Questions of fit between an antibody and a Pseudomonas DUF1330 protein

The target is a DUF1330 domain-containing protein from Pseudomonas: MKLNVISEAHQPSPVSAVVLDGRVSQPMFGELDVRRLQLSPAVDGQPGVQVTGVKQDLARWAEVQGPTMLVAFQFQAPDASDNADALARYVADREPALTRHGGRVVISAVTERGEQWSFDGFEIIEFPSADTVGQLMQDPDYRNRTAASSAVFGGAFAMAPIQAA

The starting antibody Fv, numbered sequentially along each chain, is: VH: EVQLQESGAELVRPGTSVKMSCKAAGYTYALDFIGWVKQRPGHGLEWIGDILYFNGAANYNEKFKGKATLTADTSSSTAYMQLSSLTSEDSALYYCARFDPIDLSNLPYWGQGTLVTVSA VL: DIVMTQSPASLSASVGETVTITCRASENIEDDLTWYQQKQGKSPQLLVYNVDYLAEGVPSRFSGSGSGTQFSLKINSLQPEDFGSYYCQHYYNLQMTFGTGTKLEIK

Here is the predicted structure of the unmutated complex.
């Protein structure tokens, strides 16, 4: 998979076969200079940042009805060979609390960094409503498990709404 | 580079209330938690509670329910704590602190503290 | 409720010495332990998180260790700026608990 990133300073090139196309809003946390994200199959000569999904249900993107959050992050040790496994473990450990509040992972992925993308990975998570985002943040099982997340994540971290373009 | 600026020292009488503020210099995100911590000589650090800006939801240490009331205003990047029915046991230094945004279990950023003195 | 007990409550040491401060939790808290340093007249400062990860700007002479119910903070080759109070802390089930504190004084 390839991630095409569009910012204020970067004009998009046409990309065919897009499987996820999302418009990114003002960040709710951190710094993120991204206006639009597009995921497409990797083909020779296609620009974009390499993406490796550790959990994904991309068919769900077309059916999203509630608020959706983009989470962009850097790993604590960006060159560690086990970062994809660490992300997968974190996602699995979070799953009970996320599911309790109706949250649903569209994708959790490791990325390469690129000229327009300074992060090591991202997630896109659907929620039933804006209220459920706050309810998850106040869930003791979620907050108890996020102590482990600082062993995996350590650099930049940003969160912003994202919606179907 | 986040700095928390707390309101100034308060000298108040027993039985009254006091409201203190904690303003973030720079910016505050909707998903930030602000915690409040009491310190008296000989009692160490006591957690009072925390608040999420996004929905104003607060969690309290049971010992401080009815004593402390937490509120927040995202538009001004300011969190507030009100202490009611003041007694000499409430004389203390009160810190606000910002939770780590990833971990949500530790406090990397602290204000300078608000000294409250309850005196007849 | 979890009780966090530190020992010693007070410690005198000289510059250049190595000291160890302990924190005991009343029940298993896995690796959810944080250390703060508080110098006289200053706010607490984050020192160590998740048992053994140093906060930004913390010198490598500090190290944390332990798991479960018993944890330690070690300070190698004490410097004048290391004297003050140290607190361990745990957060669980929407409740934050601080340790009883250890005062480190110059001998």
């Amino acid at each position: 998979m390839k991630l095409n990133v569009i910012s204020e300073a970067h004009q998009p090139s046409p990309v065919s076969a897009v499987v996820l196309d999302g418009r990114v809003s003002q960040p709710m946390f951190g710094e993120l200079d991204v206006r639009r994200l597009q995921l497409s199959p990797a083909v020779d000569g296609q620009p974009g940042v390499q993406v490796t999904g550790v959990k994904q249900d991309l068919a769900r993107w077309a059916e999203v009805q509630g608020p959706t959050m983009l989470v962009a992050f850097q790993f604590q040790a960006p060159d560690a060979s086990d970062n994809a496994d660490a992300l997968a473990r974190y996602v699995a450990d979070r799953e009970p609390a996320l599911t309790r509040h109706g949250g649903r992972v569209v994708i959790s992925a490791v990325t390469e960094r690129g000229e327009q993308w300074s992060f090591d990975g991202f997630e896109i998570i659907e929620f039933p409503s804006a209220d459920t985002v706050g309810q998850l943040m106040q869930d003791p099982d979620y907050r108890n498990r996020t102590a482990a997340s600082s062993a995996v994540f350590g650099g930049a971290f940003a969160m912003a709404p994202i919606q179907a373009a | 580079e986040v700095q928390l600026q707390e309101s100034g020292a308060e000298l108040v009488r027993p039985g009254t209330s006091v409201k203190m503020s904690c303003k973030a210099a720079g910016y505050t995100y909707a998903l930030d938690f602000i915690g409040w911590v009491k310190q008296r000589p000989g009692h160490g650090l006591e957690w009072i509670g925390d608040i999420l800006y996004f929905n104003g939801a607060a969690n309290y240490n049971e010992k401080f329910k009815g004593k402390a009331t937490l509120t927040a205003d995202t538009s001004s990047s300011t969190a507030y704590m009100q202490l009611s029915s003041l007694t000499s046991e409430d004389s203390a230094l009160y810190y606000c602190a910002r939770f780590d945004p990833i971990d949500l279990s530790n406090l990397p950023y602290w204000g300078q503290g608000t000294l409250v003195t309850v005196s007849a | 409720d979890i009780v966090m007990t530190q020992s010693p409550a007070s410690l005198s040491a000289s510059v250049g010495e190595t000291v160890t401060i302990t924190c005991r939790a009343s029940e298993n808290i896995e690796d959810d332990l944080t250390w703060y340093q508080q110098k006289q007249g200053k706010s607490p400062q984050l020192l160590v998180y998740n048992v053994d990860y140093l906060a930004e700007g913390v010198p490598s002479r500090f190290s944390g260790s332990g798991s479960g119910t018993q944890f330690s903070l070690k300070i190698n080759s004490l410097q004048p700026e290391d004297f003050g109070s140290y607190y361990c802390q745990h957060y669980y089930n929407l409740q934050m608990t601080f340790g009883t504190g250890t005062k480190l004084e110059i001998k």

All structures and binding changes here are computed predictions, not experimental observations.

What do heavy-chain Asp32→Trp, Pro101→Asp and Asp103→Val do alongside light-chain Leu94→Tyr? Predicted binding is much weaker than for the starting design, our baseline. Pro101 and Leu94 originally rest against target Phe29 and Pro140, and Asp103 hydrogen-bonds to target Ser150. The variant cannot be placed reliably, leaving the cause open.

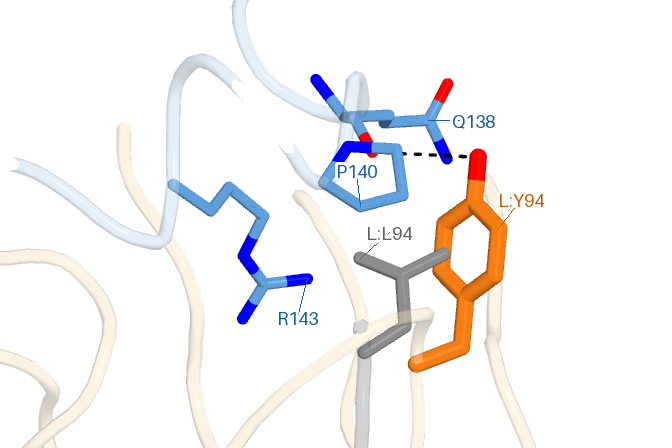
Light-chain Leu94→Tyr near target Gln138, Pro140 and Arg143, with the old side chain gray, the new orange and the target blue. The close-ups each come from a single predicted structure, whose polar contacts are dashed; the description keeps to bonds found in a majority of the models.

How do heavy-chain Tyr29→Asn, Phe33→Met and Leu52→Ala fare with light-chain Tyr91→Trp? They are predicted to destabilize the complex severely. No dependable structure emerges, but shrinking Tyr29 and Leu52 may strip cover from target Met28–Gly30 and Gly134, while Trp91 lacks the hydroxyl available for bonding to target Arg143.

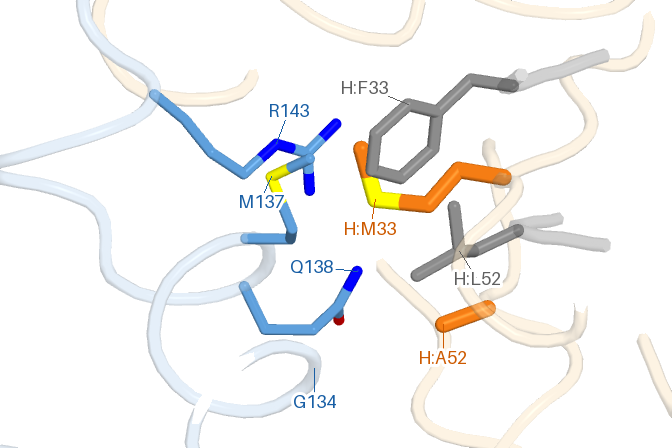
Heavy-chain Phe33→Met and Leu52→Ala beside target Gly134, Met137, Gln138 and Arg143.

Can the heavy-chain CDR-H3 loop take Pro101→Glu, Ile102→Leu and Leu104→Tyr? The result is a far poorer predicted binder, with uncertain geometry. Pro101 and Ile102 normally meet target Phe29, Phe153 and Phe157, an oily surface that probably suits glutamate badly.

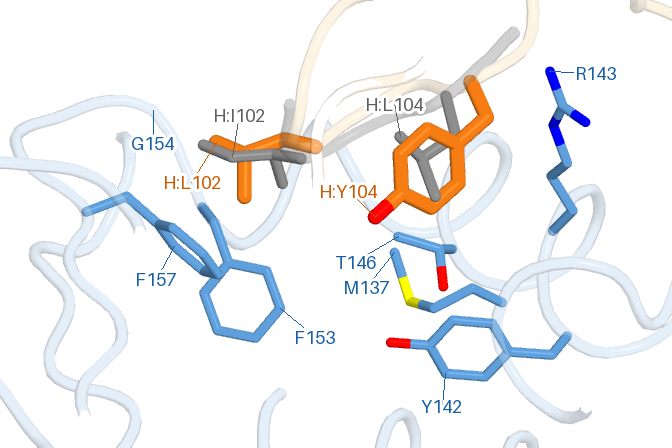
Heavy-chain Ile102→Leu and Leu104→Tyr near target Arg143, Phe153 and Phe157.

What about heavy-chain Phe33→Leu, Asn55→Lys and Ile102→Thr, plus light-chain Tyr91→Arg? This variant is far less likely to bind, by the model. Its placement is unresolved, though Arg91 might repel target Arg143, and Thr102 would offer less nonpolar surface to target Phe153 and Phe157.

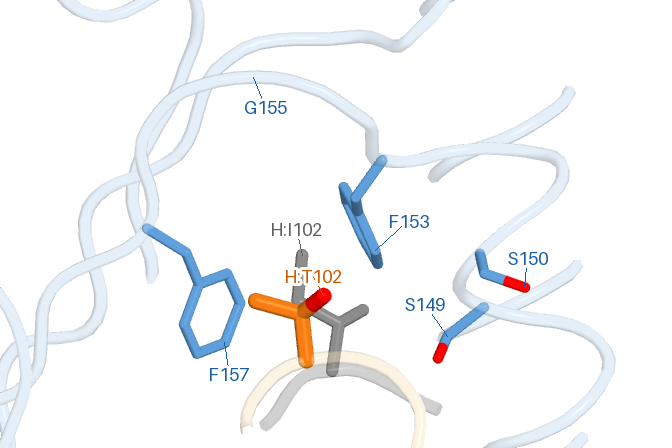
Heavy-chain Ile102→Thr, overlaid on the baseline pose, near target Phe153 and Phe157.

What follows from heavy-chain Phe33→Asp with light-chain Asn50→Phe, Tyr53→Leu and Tyr92→Ser? The set is predicted to diminish binding. Asp33 forms a salt bridge to target Arg143, but heavy-chain Asp50 loses its own, and Phe33's contacts with target Met137 and Gln138 disappear. Phe50 trades a hydrogen bond to target Ser150 for packing along Arg145–Ala147, while Ser92 only grazes target Asn144. The new bridge seems merely to replace the old.

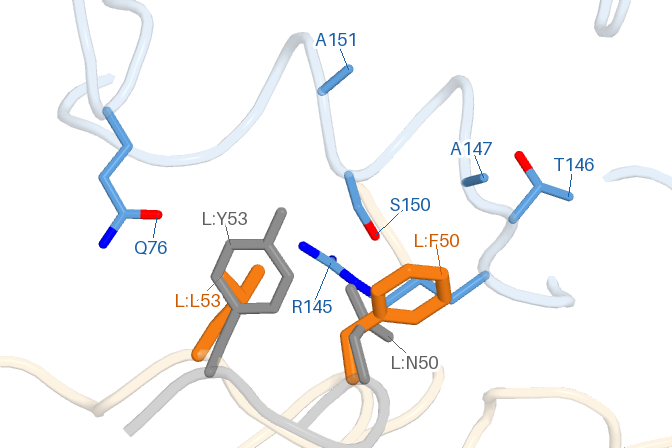
Light-chain Asn50→Phe and Tyr53→Leu near target Gln76, Arg145, Thr146 and Ser150.

How does the antibody respond to heavy-chain Tyr29→Leu and Asp103→Tyr with light-chain Tyr91→Gly? Predicted binding is weaker. The antibody shifts, and Tyr103 lies against target Arg145 and Phe153, hydrogen-bonding to the latter's backbone. However, Leu29 lets go of target Met28–Gly30 and Gly91 loses target Arg143, losses that may outweigh the gain.

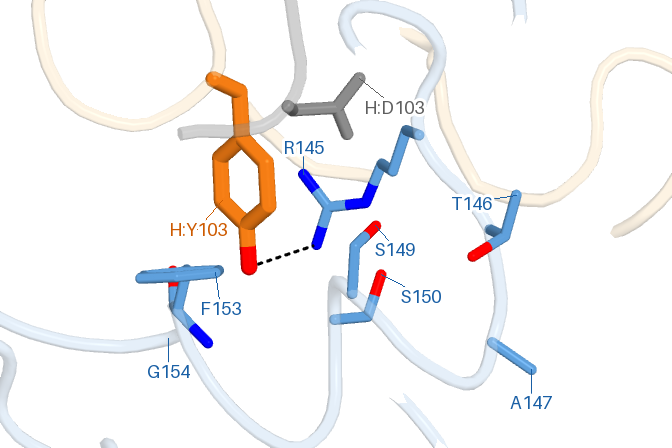
Heavy-chain Asp103→Tyr near target Arg145, Ser150 and Phe153.

What if heavy-chain Leu31→Pro joins light-chain Asp32→Asn and Leu94→Val? The trio is predicted to destabilize the complex greatly, and yields no trustworthy structure. Leu31 sits among target Met28, Met137 and Met159; proline would probably fill that nonpolar patch less well and could distort the loop.

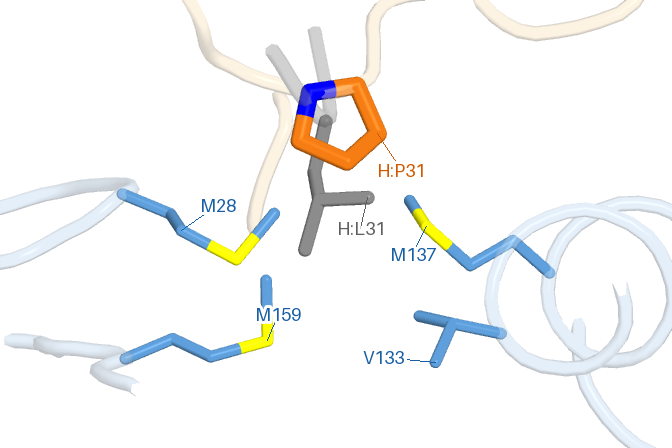
Heavy-chain Leu31→Pro among target Met28, Met137 and Met159.

Where do heavy-chain Leu52→Thr and Asp103→Phe lead, with light-chain Asp32→Trp and Tyr53→Thr? They give a much poorer predicted binder. Leu52's packing against target Gly134 and Gln138 and Asp103's bond to target Ser150 are at stake, but without a credible pose no single mutation can be blamed.

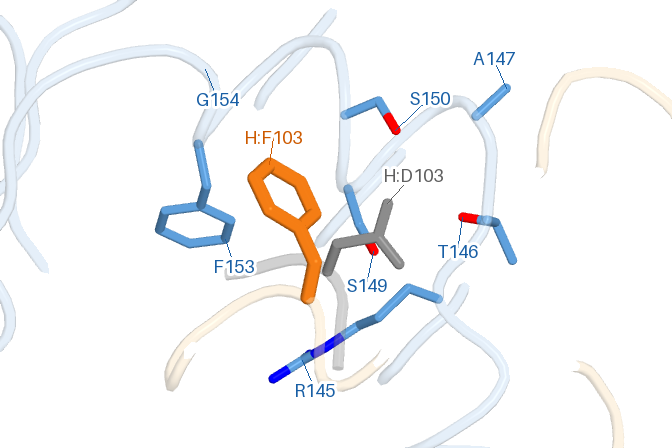
Heavy-chain Asp103→Phe near target Arg145, Ser149, Ser150 and Phe153.

What comes of heavy-chain Leu104→Phe, Ser105→Thr and Pro108→Lys with light-chain Asp32→Ile? They are predicted to boost binding, and all enter the new baseline. Leu104 met only target Arg143; Phe104 also reaches target Phe29 and Met137 and adds a backbone hydrogen bond to Arg143. Thr105 and Ile32 newly touch target Asn144, while Lys108 makes no lasting contact. Broader packing plausibly offsets lost contacts, including light-chain Leu94's with target Pro140.

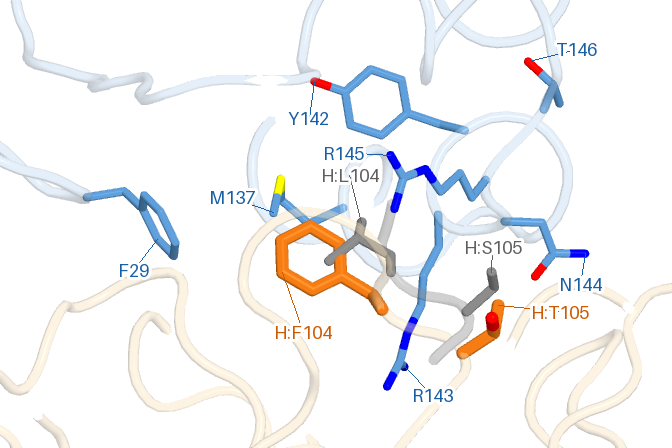
Heavy-chain Leu104→Phe and Ser105→Thr near target Phe29, Met137, Arg143 and Asn144.

How does this baseline take heavy-chain Leu31→Ala, Phe99→Arg, Pro101→Ser and Ile102→Val? Predicted binding becomes far weaker, and the arrangement uncertain. Ala31 and Val102 would pare back packing against the target's methionines and Phe153, and Arg99 might bring like charge near target Arg143.

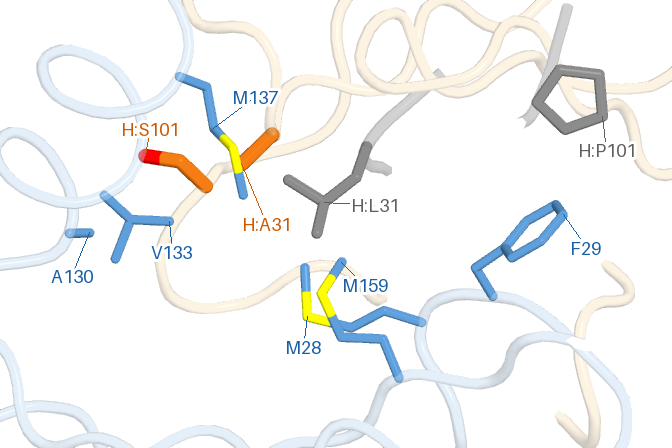
Heavy-chain Leu31→Ala and Pro101→Ser near target Met28, Phe29, Met137 and Met159.

What happens with heavy-chain Tyr29→Thr and Phe54→Asp plus light-chain Ile32→Val? By the model, the antibody is much less likely to bind. It finds no reliable position, perhaps because rings covering target Met28–Gly30 and the Ala130–Gly134 helix surface give way to small polar groups.

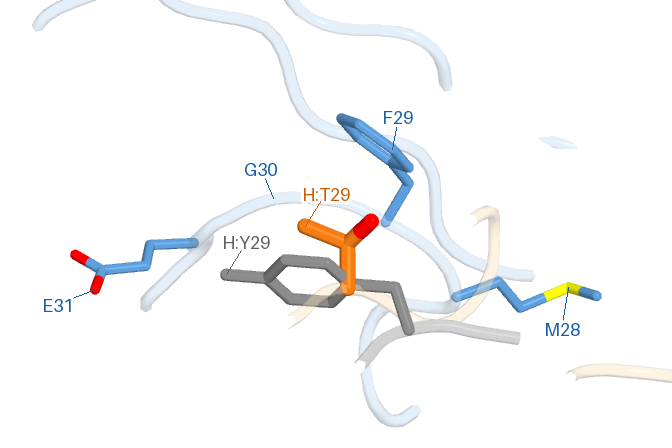
Heavy-chain Tyr29→Thr, overlaid on the baseline pose, near target Met28, Phe29 and Gly30.

And heavy-chain Phe33→Asp, Pro101→Tyr and Phe104→Asp with light-chain Asn50→Tyr? These are predicted to diminish binding sharply. The new contacts cannot be established, but aspartates, even near target Arg143, seem poor substitutes for the rings against target Met137.

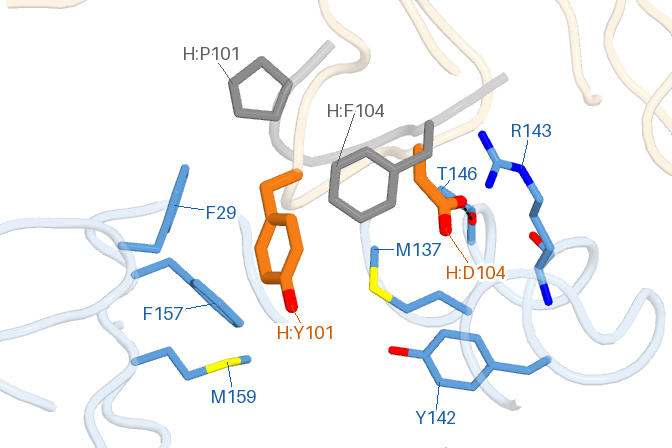
Heavy-chain Phe104→Asp and Pro101→Tyr near target Phe29, Met137 and Arg143.

What does heavy-chain Asp103→Phe do in the company of light-chain Asp31→Glu and Tyr92→Arg? This combination is a better predicted binder and becomes the baseline. Asp103 touched target Arg145; Phe103 extends to Ser149 and Phe153 as well, and light-chain Asn50 gains a hydrogen bond to that arginine. Glu31 has no steady contact, and Arg92 forfeits tyrosine's bond to target Asp141. Phe103 also appeared in a much poorer predicted binder, so any benefit likely depends on the accompanying residues.

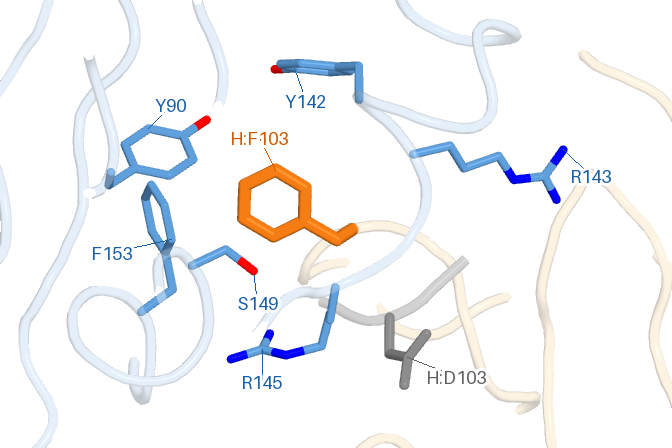
Heavy-chain Asp103→Phe near target Arg145, Ser149 and Phe153.

What is the effect of heavy-chain Phe99→Leu and Thr105→Ile with light-chain Tyr53→Lys and Met96→Tyr? They are predicted to stabilize the complex and are all kept. Thr105 only brushed the target, whereas Ile105 settles against target Thr146. Leu99 remains peripheral, Lys53 retains contact with target Gln76, and Tyr96 has no stable partner. Heavy-chain Asp100 and Pro101 newly reach target Phe157, suggesting a better-seated loop, although heavy-chain Phe33 loses target Arg143.

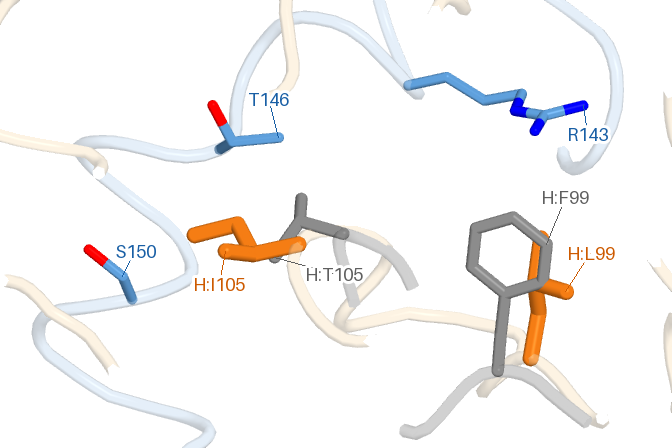
Heavy-chain Thr105→Ile and Phe99→Leu near target Arg143 and Thr146, with the previous antibody overlaid on the new pose.

Which design is best overall? This last baseline is a far better predicted binder than the start, with a confidently modelled interface: VH: EVQLQESGAELVRPGTSVKMSCKAAGYTYALDFIGWVKQRPGHGLEWIGDILYFNGAANYNEKFKGKATLTADTSSSTAYMQLSSLTSEDSALYYCARLDPIFFINLKYWGQGTLVTVSA VL: DIVMTQSPASLSASVGETVTITCRASENIEEILTWYQQKQGKSPQLLVYNVDKLAEGVPSRFSGSGSGTQFSLKINSLQPEDFGSYYCQHYRNLQYTFGTGTKLEIK

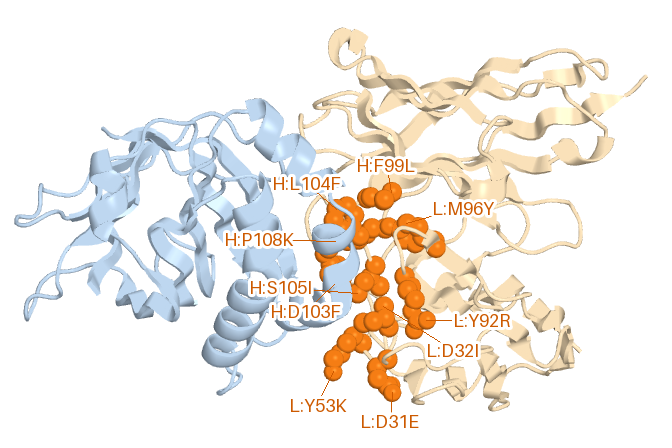
The final complex, with the target pale blue, the antibody pale orange and side chains that differ from the start as orange spheres.

What does this target want? The predictions favor broad nonpolar cover, though mutations came in groups and individual roles are inferred. On the heavy chain, that means aromatic Tyr29, Phe33 and Phe54 and aliphatic Leu31 over target Met28–Gly30, Met159 and the Ala130–Gln138 helix. Pro101 and Ile102 meet the target's Phe29, Phe153 and Phe157 patch, followed by rings at 103 and 104 and isoleucine against target Thr146.

Polar anchors complete the modelled fit: heavy-chain Asp50 pairs with target Arg143, backbone hydrogen bonds hold target Met28, Gln138 and Asn144, and light-chain Tyr49 bonds to target Gln76. Light-chain Tyr91 and Leu94 add packing against target Thr146 and Pro140. The predictions argue against shrinking or charging the nonpolar heavy-chain contacts, and against replacing heavy-chain Pro101 or light-chain Tyr91.